# Reading the interface between a minibinder and an SRPBCC protein

A phenylalanine on a loop of the target, the SRPBCC domain-containing protein of Streptococcus hyovaginalis, rests against the second and third helices of a 93-residue minibinder. All structures and binding outcomes described here are computed predictions, not laboratory measurements.

Target sequence: MQSQLHQRDGYWYHRMAFQYPMSQADVWEYLTKTEKLSSWFPELEASEKAWHFVMVDFREDLPFLECLPEKKLAVQWDQAVVTFSLTEDGLVFQEKIPVSYQNEFADAIKDMVGWAVHMERLEALFNGESLPDFEPLIAKWEKYLRQESAKHVL

Starting binder, the first lead: MSEDARERLRNYERIARDFHAAFVAEVDESRDIEDARRGARRAARAILDSGQLKTLGQLKLLRHLYRAAMALIDASGDIEEVKREARRRYGGQ

Co-folded model of the target and the binder:
């Protein structure tokens, strides 16, 4: 897993990249078909124009801001935008999130940690590996992203 | 329903149950509306600090539960109404 963090114009841009042993069409299904998407992000369902976060008494729609079949998906995630770019060379994930992003329970760094953990699990899935546990990954990415964010404040 | 889907549902039910129990307990000790608001924040923070929230989806669930509790408080006219509504919706289990 390659990772780069930079800050521009009041936003964090967290970029992650990895290769996959499948076709772009197969990878696209893991972003856009519920049964495939839920294998690495269990809380999500997909329709033609959105991801849907679905619970017993709660639903949140997460609209696609850009959808180029088998090439690019950009999804609104609260005040962040998450982008998946597919090429023959691999998957590039990017989260664009306001530096000032905060809700009742999370800030920008915590949101980026969560996405980094999901990307590690997606990479493991594509390589036919068991999904790694959340806690070690959360600790790893929190340490890394807090260290990297401190470099850019300077 | 797949085993992953069942585990997801069990985790959400546990998070909701734990939050609601903590919220009702805080409201039961509250003397006014502002105490109840502080109590809702403490209940949510306790769940967050417990380490049981692992996924982005579980964080969204806690945020939803907290906002629903605050909406209940905001819709009520006084602390006794908050107590009745909280017990009615979330109490007794």
């Amino acid at each position: 897993m390659q990772s780069q963090l930079h800050q521009r114009d009041g936003y964090w841009y967290h970029r992650m990249a990895f290769q996959y042993p499948m076709s772009q069409a197969d990878v696209w299904e893991y972003l856009t078909k519920t049964e495939k998407l839920s294998s690495w992000f269990p809380e999500l369902e997909a329709s033609e124009k959105a991801w849907h976060f679905v619970m017993v008494d709660f639903r949140e729609d997460l609209p696609f801001l850009e959808c180029l079949p088998e090439k690019k998906l950009a999804v609104q995630w609260d005040q962040a935008v998450v982008t998946f770019s597919l090429t023959e060379d691999g998957l590039v994930f990017q989260e664009k999130i306001p530096v000032s992003y905060q809700n009742e329970f999370a800030d920008a760094i915590k949101d980026m940690v969560g996405w980094a953990v999901h990307m590690e699990r997606l990479e493991a899935l594509f390589n036919g590996e068991s999904l790694p546990d959340f806690e070690p990954l959360i600790a790893k990415w929190e340490k890394y992203l807090r260290q990297e964010s401190a470099k850019h404040v300077l | 329903m797949s085993e992953d889907a069942r585990e997801r549902l069990r985790n959400y039910e546990r998070i909701a149950r734990d939050f609601h129990a903590a919220f009702v307990a805080e409201v039961d000790e509250s003397r006014d509306i502002e105490d109840a608001r502080r109590g809702a924040r403490r209940a949510a923070r306790a769940i967050l600090d417990s380490g049981q929230l692992k996924t982005l989806g579980q964080l969204k669930l806690l945020r939803h539960l907290y906002r629903a509790a605050m909406a209940l408080i905001d819709a009520s006219g006084d602390i006794e109404e908050v107590k009745r509504e909280a017990r009615r919706r979330y109490g007794g289990q």

Each variant is made by editing the current lead and is compared with it.

## 1. Y12I, R63A and Y66H

Is predicted binding up, down or flat after these edits?

Result: Down, so the lead stays. The binder adopts another pose, with position 12 losing its hydrogen bond to target E43 and position 63 its salt bridge to target D78. These polar links may help orient it.

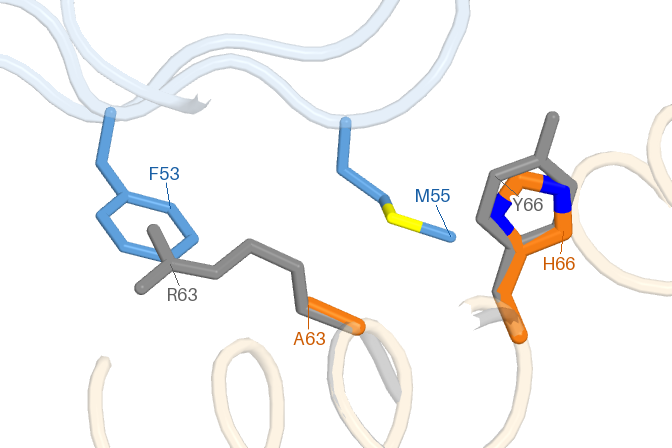
R63A and Y66H near target F53 and M55, with the old binder overlaid on the new pose, old side chains gray, new ones orange and target residues blue. The close-ups each come from a single predicted structure, whose polar contacts are dashed; only those that persist from model to model count as bonds in the text.

## 2. R8D and H64R

What is the expected outcome of this pair?

Result: Probably diminished binding, and neither edit is kept. Binder D8 and R64 form salt bridges with target R121 and E60, respectively. These apparently fail to offset other costs, perhaps the lost hydrogen bond from binder R8 to the backbone of target P42.

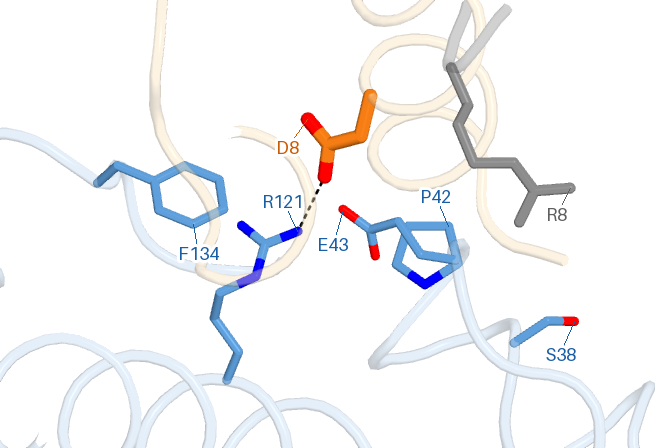
R8D beside target P42, E43 and R121.

## 3. A44G and L59Y

How should this variant rank against the current lead?

Result: It is a large predicted upgrade and takes the lead. Binder A44 and L59 rest against target F105 and K110, respectively, whereas their replacements only graze that patch. The contacts do not explain the gain.

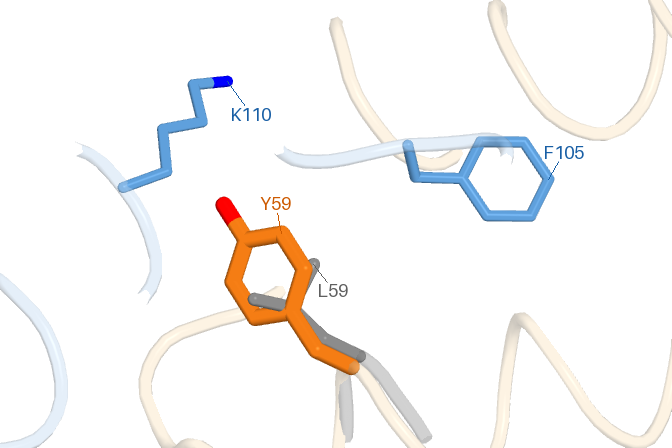
L59Y beside target F105 and K110.

## 4. L56P and G57A

Is this variant worth synthesizing for tighter binding?

Result: No, it is predicted to bind far worse and is dropped. Binder L56, at the start of helix 3, nestles among target F41, W77, G114, W115 and H118. Proline retains only G114 and H118, probably leaving this aromatic pocket underfilled. Binder A57 adds contact with target F41, E43 and F53, but may crowd them.

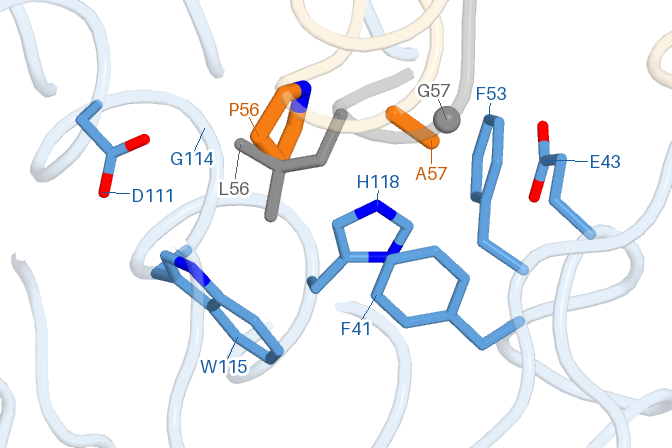
L56P and G57A among target F41, E43, F53, G114 and H118.

## 5. Q58R and R63H

Does modelled binding rise after these edits?

Result: No, it falls, and the lead stands. Binder position 58 only brushes target E43 either way. Binder H63 loses arginine's salt bridges to target D78 and E104, suggesting that a shorter, mostly neutral side chain suits these acidic loops poorly.

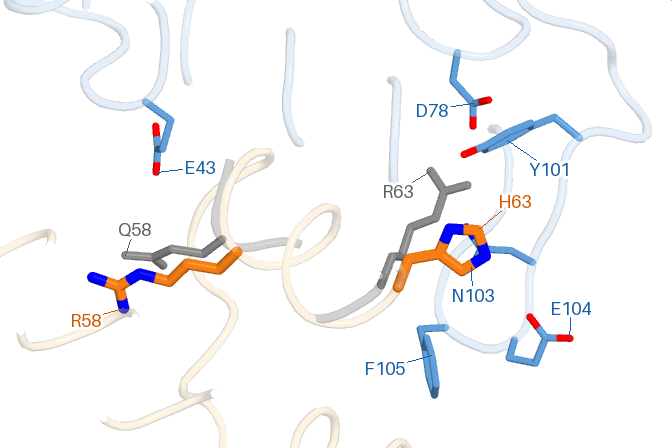
Q58R and R63H with target E43, D78, E104 and F105.

## 6. G44V and L56N

Does this variant bind more tightly than the current lead?

Result: No, predicted binding is much weaker, so both edits are discarded. Binder V44 settles against target F105, but binder N56 keeps only target G114 from the pocket. A small polar amide is probably a poor substitute for leucine among aromatic rings. The salt bridge from binder R67 to target E104 also disappears.

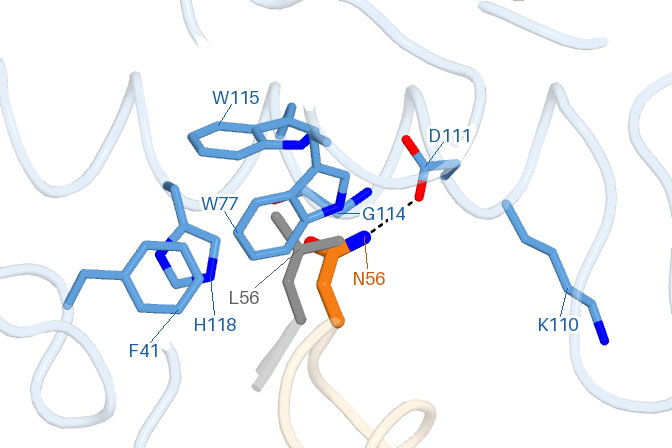
L56N among target F41, W77, G114, W115 and H118.

## 7. R8Q and R45D

Up, down or flat: where does computed binding go?

Result: Up, and both edits carry forward. Binder Q8 lies against target F134, giving up arginine's hydrogen bond to the target P42 backbone, while binder D4 gains a salt bridge to target R121. Binder position 45 stays marginal to the interface. Less positive charge near target R121 may help, though neither edit is tested alone.

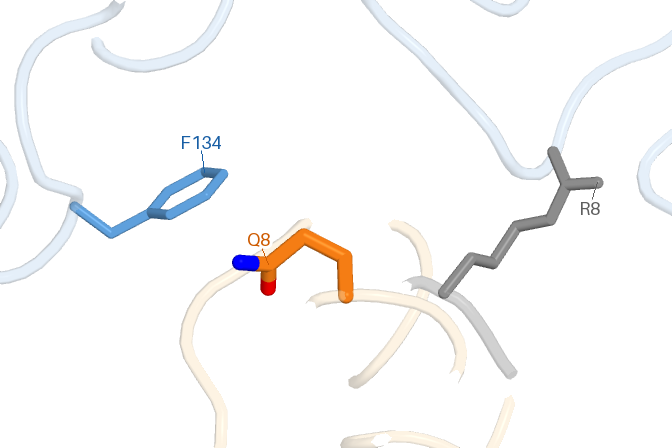
R8Q near target F134, with the old binder overlaid on the new pose.

## 8. D45P and K54I

What should we expect from these edits?

Result: Predicted binding is greatly diminished, and the lead holds. K54, in a binder loop, lies along target F134 and I138 and pairs with target E135, whereas isoleucine merely skims I138. Binder P45 hardly meets the target but may distort helix 2, where binder R41 loses its hydrogen bond to the backbone of target E104.

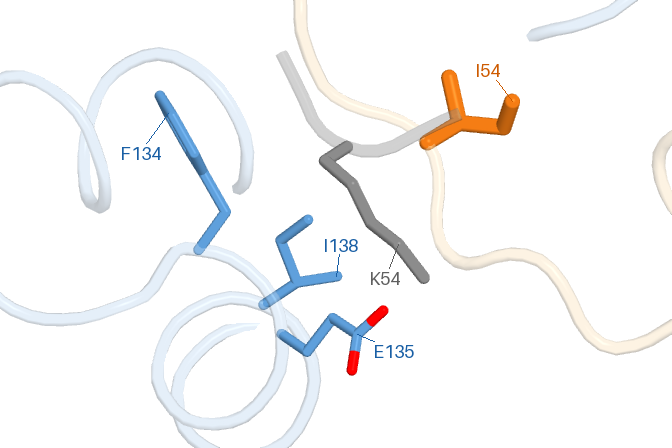
K54I beside target F134, E135 and I138.

## 9. Y12N, Y59W and H64W

Is this variant an upgrade, a downgrade or a lateral move?

Result: A predicted upgrade, which becomes the current lead. Binder N12 preserves the hydrogen bond to target E43. Binder W59 adds target F105 to the A106 and K110 that tyrosine touches in the previous lead. Binder W64 spreads beyond target F58 to target M55 and E60, hydrogen bonding to the latter. The broad indole rings plausibly cover these patches better, but the credit cannot be divided.

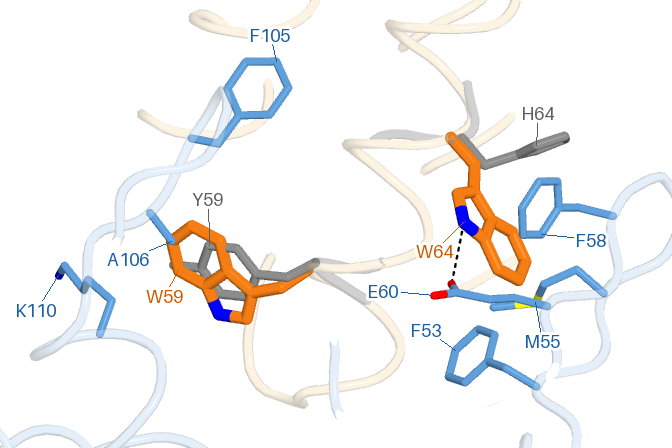
Y59W and H64W with target M55, F58, E60, F105, A106 and K110.

## 10. Q8R and W64H

If the goal is tighter binding, is this variant worth making?

Result: Probably not, as predicted binding looks unchanged, and the lead stays. Binder R8 gains hydrogen bonds to target H118 and the W40 backbone but approaches the target's positive R121. Binder H64 still bonds to target E60 while losing target M55. Gains and losses may cancel.

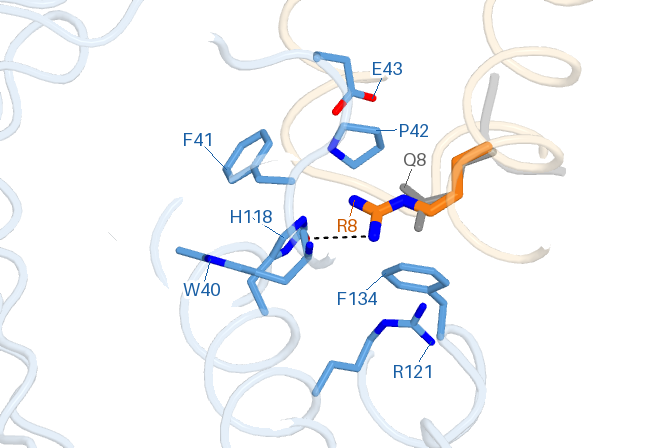
Q8R among target W40, P42, H118, R121 and F134.

## 11. K54I, L61E and R67I

Is binding predicted to rise with these edits?

Result: No, it falls, and none is kept. Binder I54 and I67 cannot maintain the salt bridges to target E135 and E104, respectively. Binder E61 puts a charge against the target's nonpolar M55, where leucine is the more natural partner. Any of these could contribute.

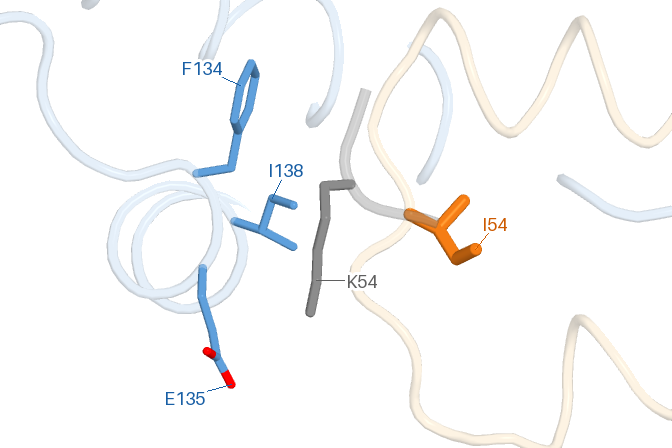
K54I near target F134, E135 and I138.

## 12. L56H and K60F

Does this variant hold the target more tightly than the current lead?

Result: No, modelled binding is far weaker, and the lead is unchanged. Binder H56 hydrogen bonds to target D111 and H118 but loses target F41. Binder F60 stays against target F53 and W77 without lysine's salt bridge to target E60. Burying a polar ring and removing a charge pair may both be costly.

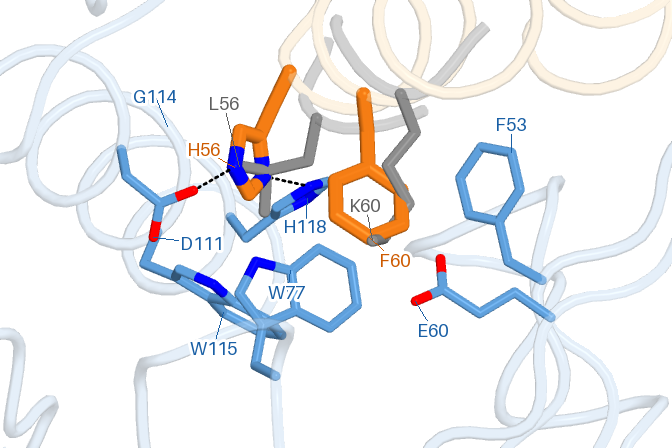
L56H and K60F among target F53, E60, W77, D111 and H118.

## 13. N12Q and G57A

Does expected binding go up, go down or stay flat?

Result: Down, so the variant is set aside. The longer binder Q12 touches target M55 instead of hydrogen bonding to target E43. Binder A57 presses on target E43 and F53, which glycine scarcely reaches, so there may be little room for its methyl group.

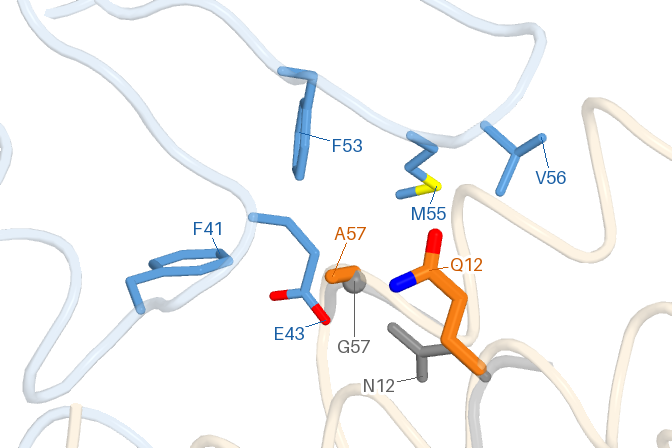
N12Q and G57A near target E43, F53 and M55.

## 14. R41M, K54D and L56E

What binding outcome is expected here?

Result: Probably diminished binding, leaving the lead in place. Binder M41 loses the hydrogen bond to the target E104 backbone, and binder D54 the salt bridge to target E135. Binder E56 sits near the like charge of target D111, yet keeps most pocket contacts and hydrogen bonds to target W115 and H118, which may soften the loss.

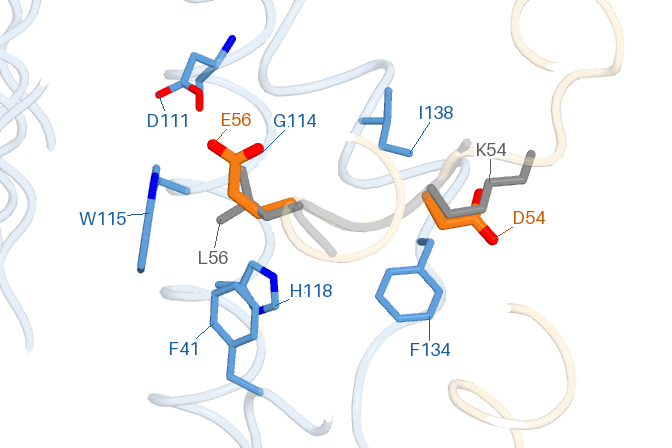
L56E and K54D with target D111, W115, H118 and F134.

## 15. L62Y, Y66M and R67A

Should this variant count as a downgrade from the current lead?

Result: Yes, a large predicted downgrade, and it is not kept. Binder Y62 and M66 still touch target F105, but binder positions 66 and 67 let go of target E104, and binder R41 loses both target residues. A looser hold on this loop is a likely cause.

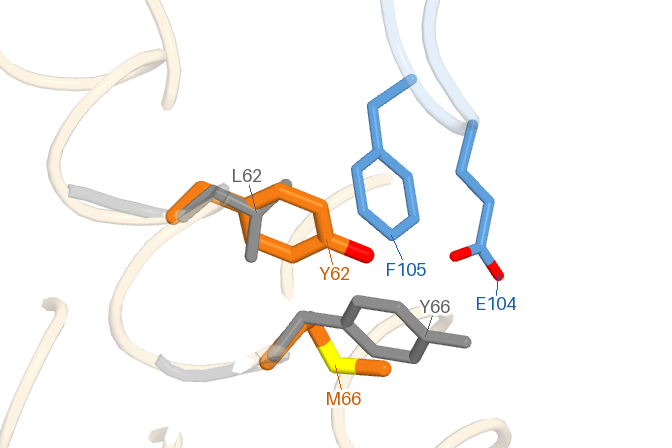
L62Y and Y66M beside target E104 and F105.

## Which design ranks highest?

Variant 9 does, with predicted binding far better than the start. It carries R8Q, Y12N, A44G, R45D, L59W and H64W, and its interface is modelled with confidence.

Its sequence: MSEDAREQLRNNERIARDFHAAFVAEVDESRDIEDARRGARRAGDAILDSGQLKTLGQWKLLRWLYRAAMALIDASGDIEEVKREARRRYGGQ

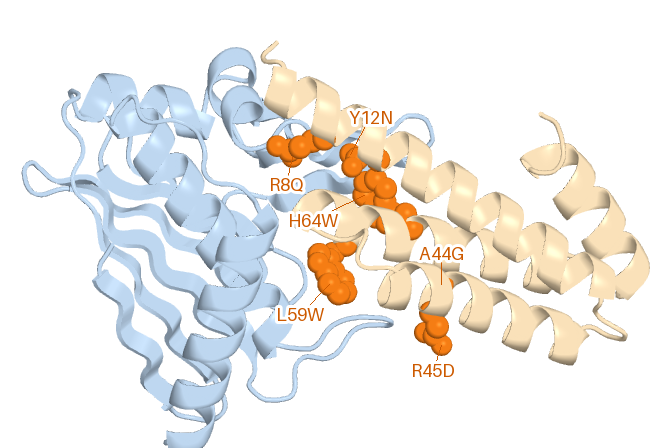
The whole final complex, with the target pale blue, the binder pale orange and side chains that differ from the start as orange spheres.

## What does this target want from a binder?

Every variant combines edits, so preferences at single positions are inferences. The predictions favor an interface carried by binder helix 3, with leucine at 56 in the aromatic pocket and glycine beside it at 57. They also favor an aromatic side chain at 59, with binder L62 and Y66 against target F105. Tryptophan fits at binder position 64, though histidine there performs similarly when paired with Q8R.

Around this core, the predictions favor positive side chains facing the target's acids: binder K54 for target E135, binder K60 for target E60, binder R63 for target D78 and E104, and binder R67 for target E104. Binder N12 and R41 supply hydrogen bonds, and a neutral glutamine suits position 8.

They argue against proline or polar residues at binder position 56, alanine at 57, proline at 45, and stripping the basic residues that border the core.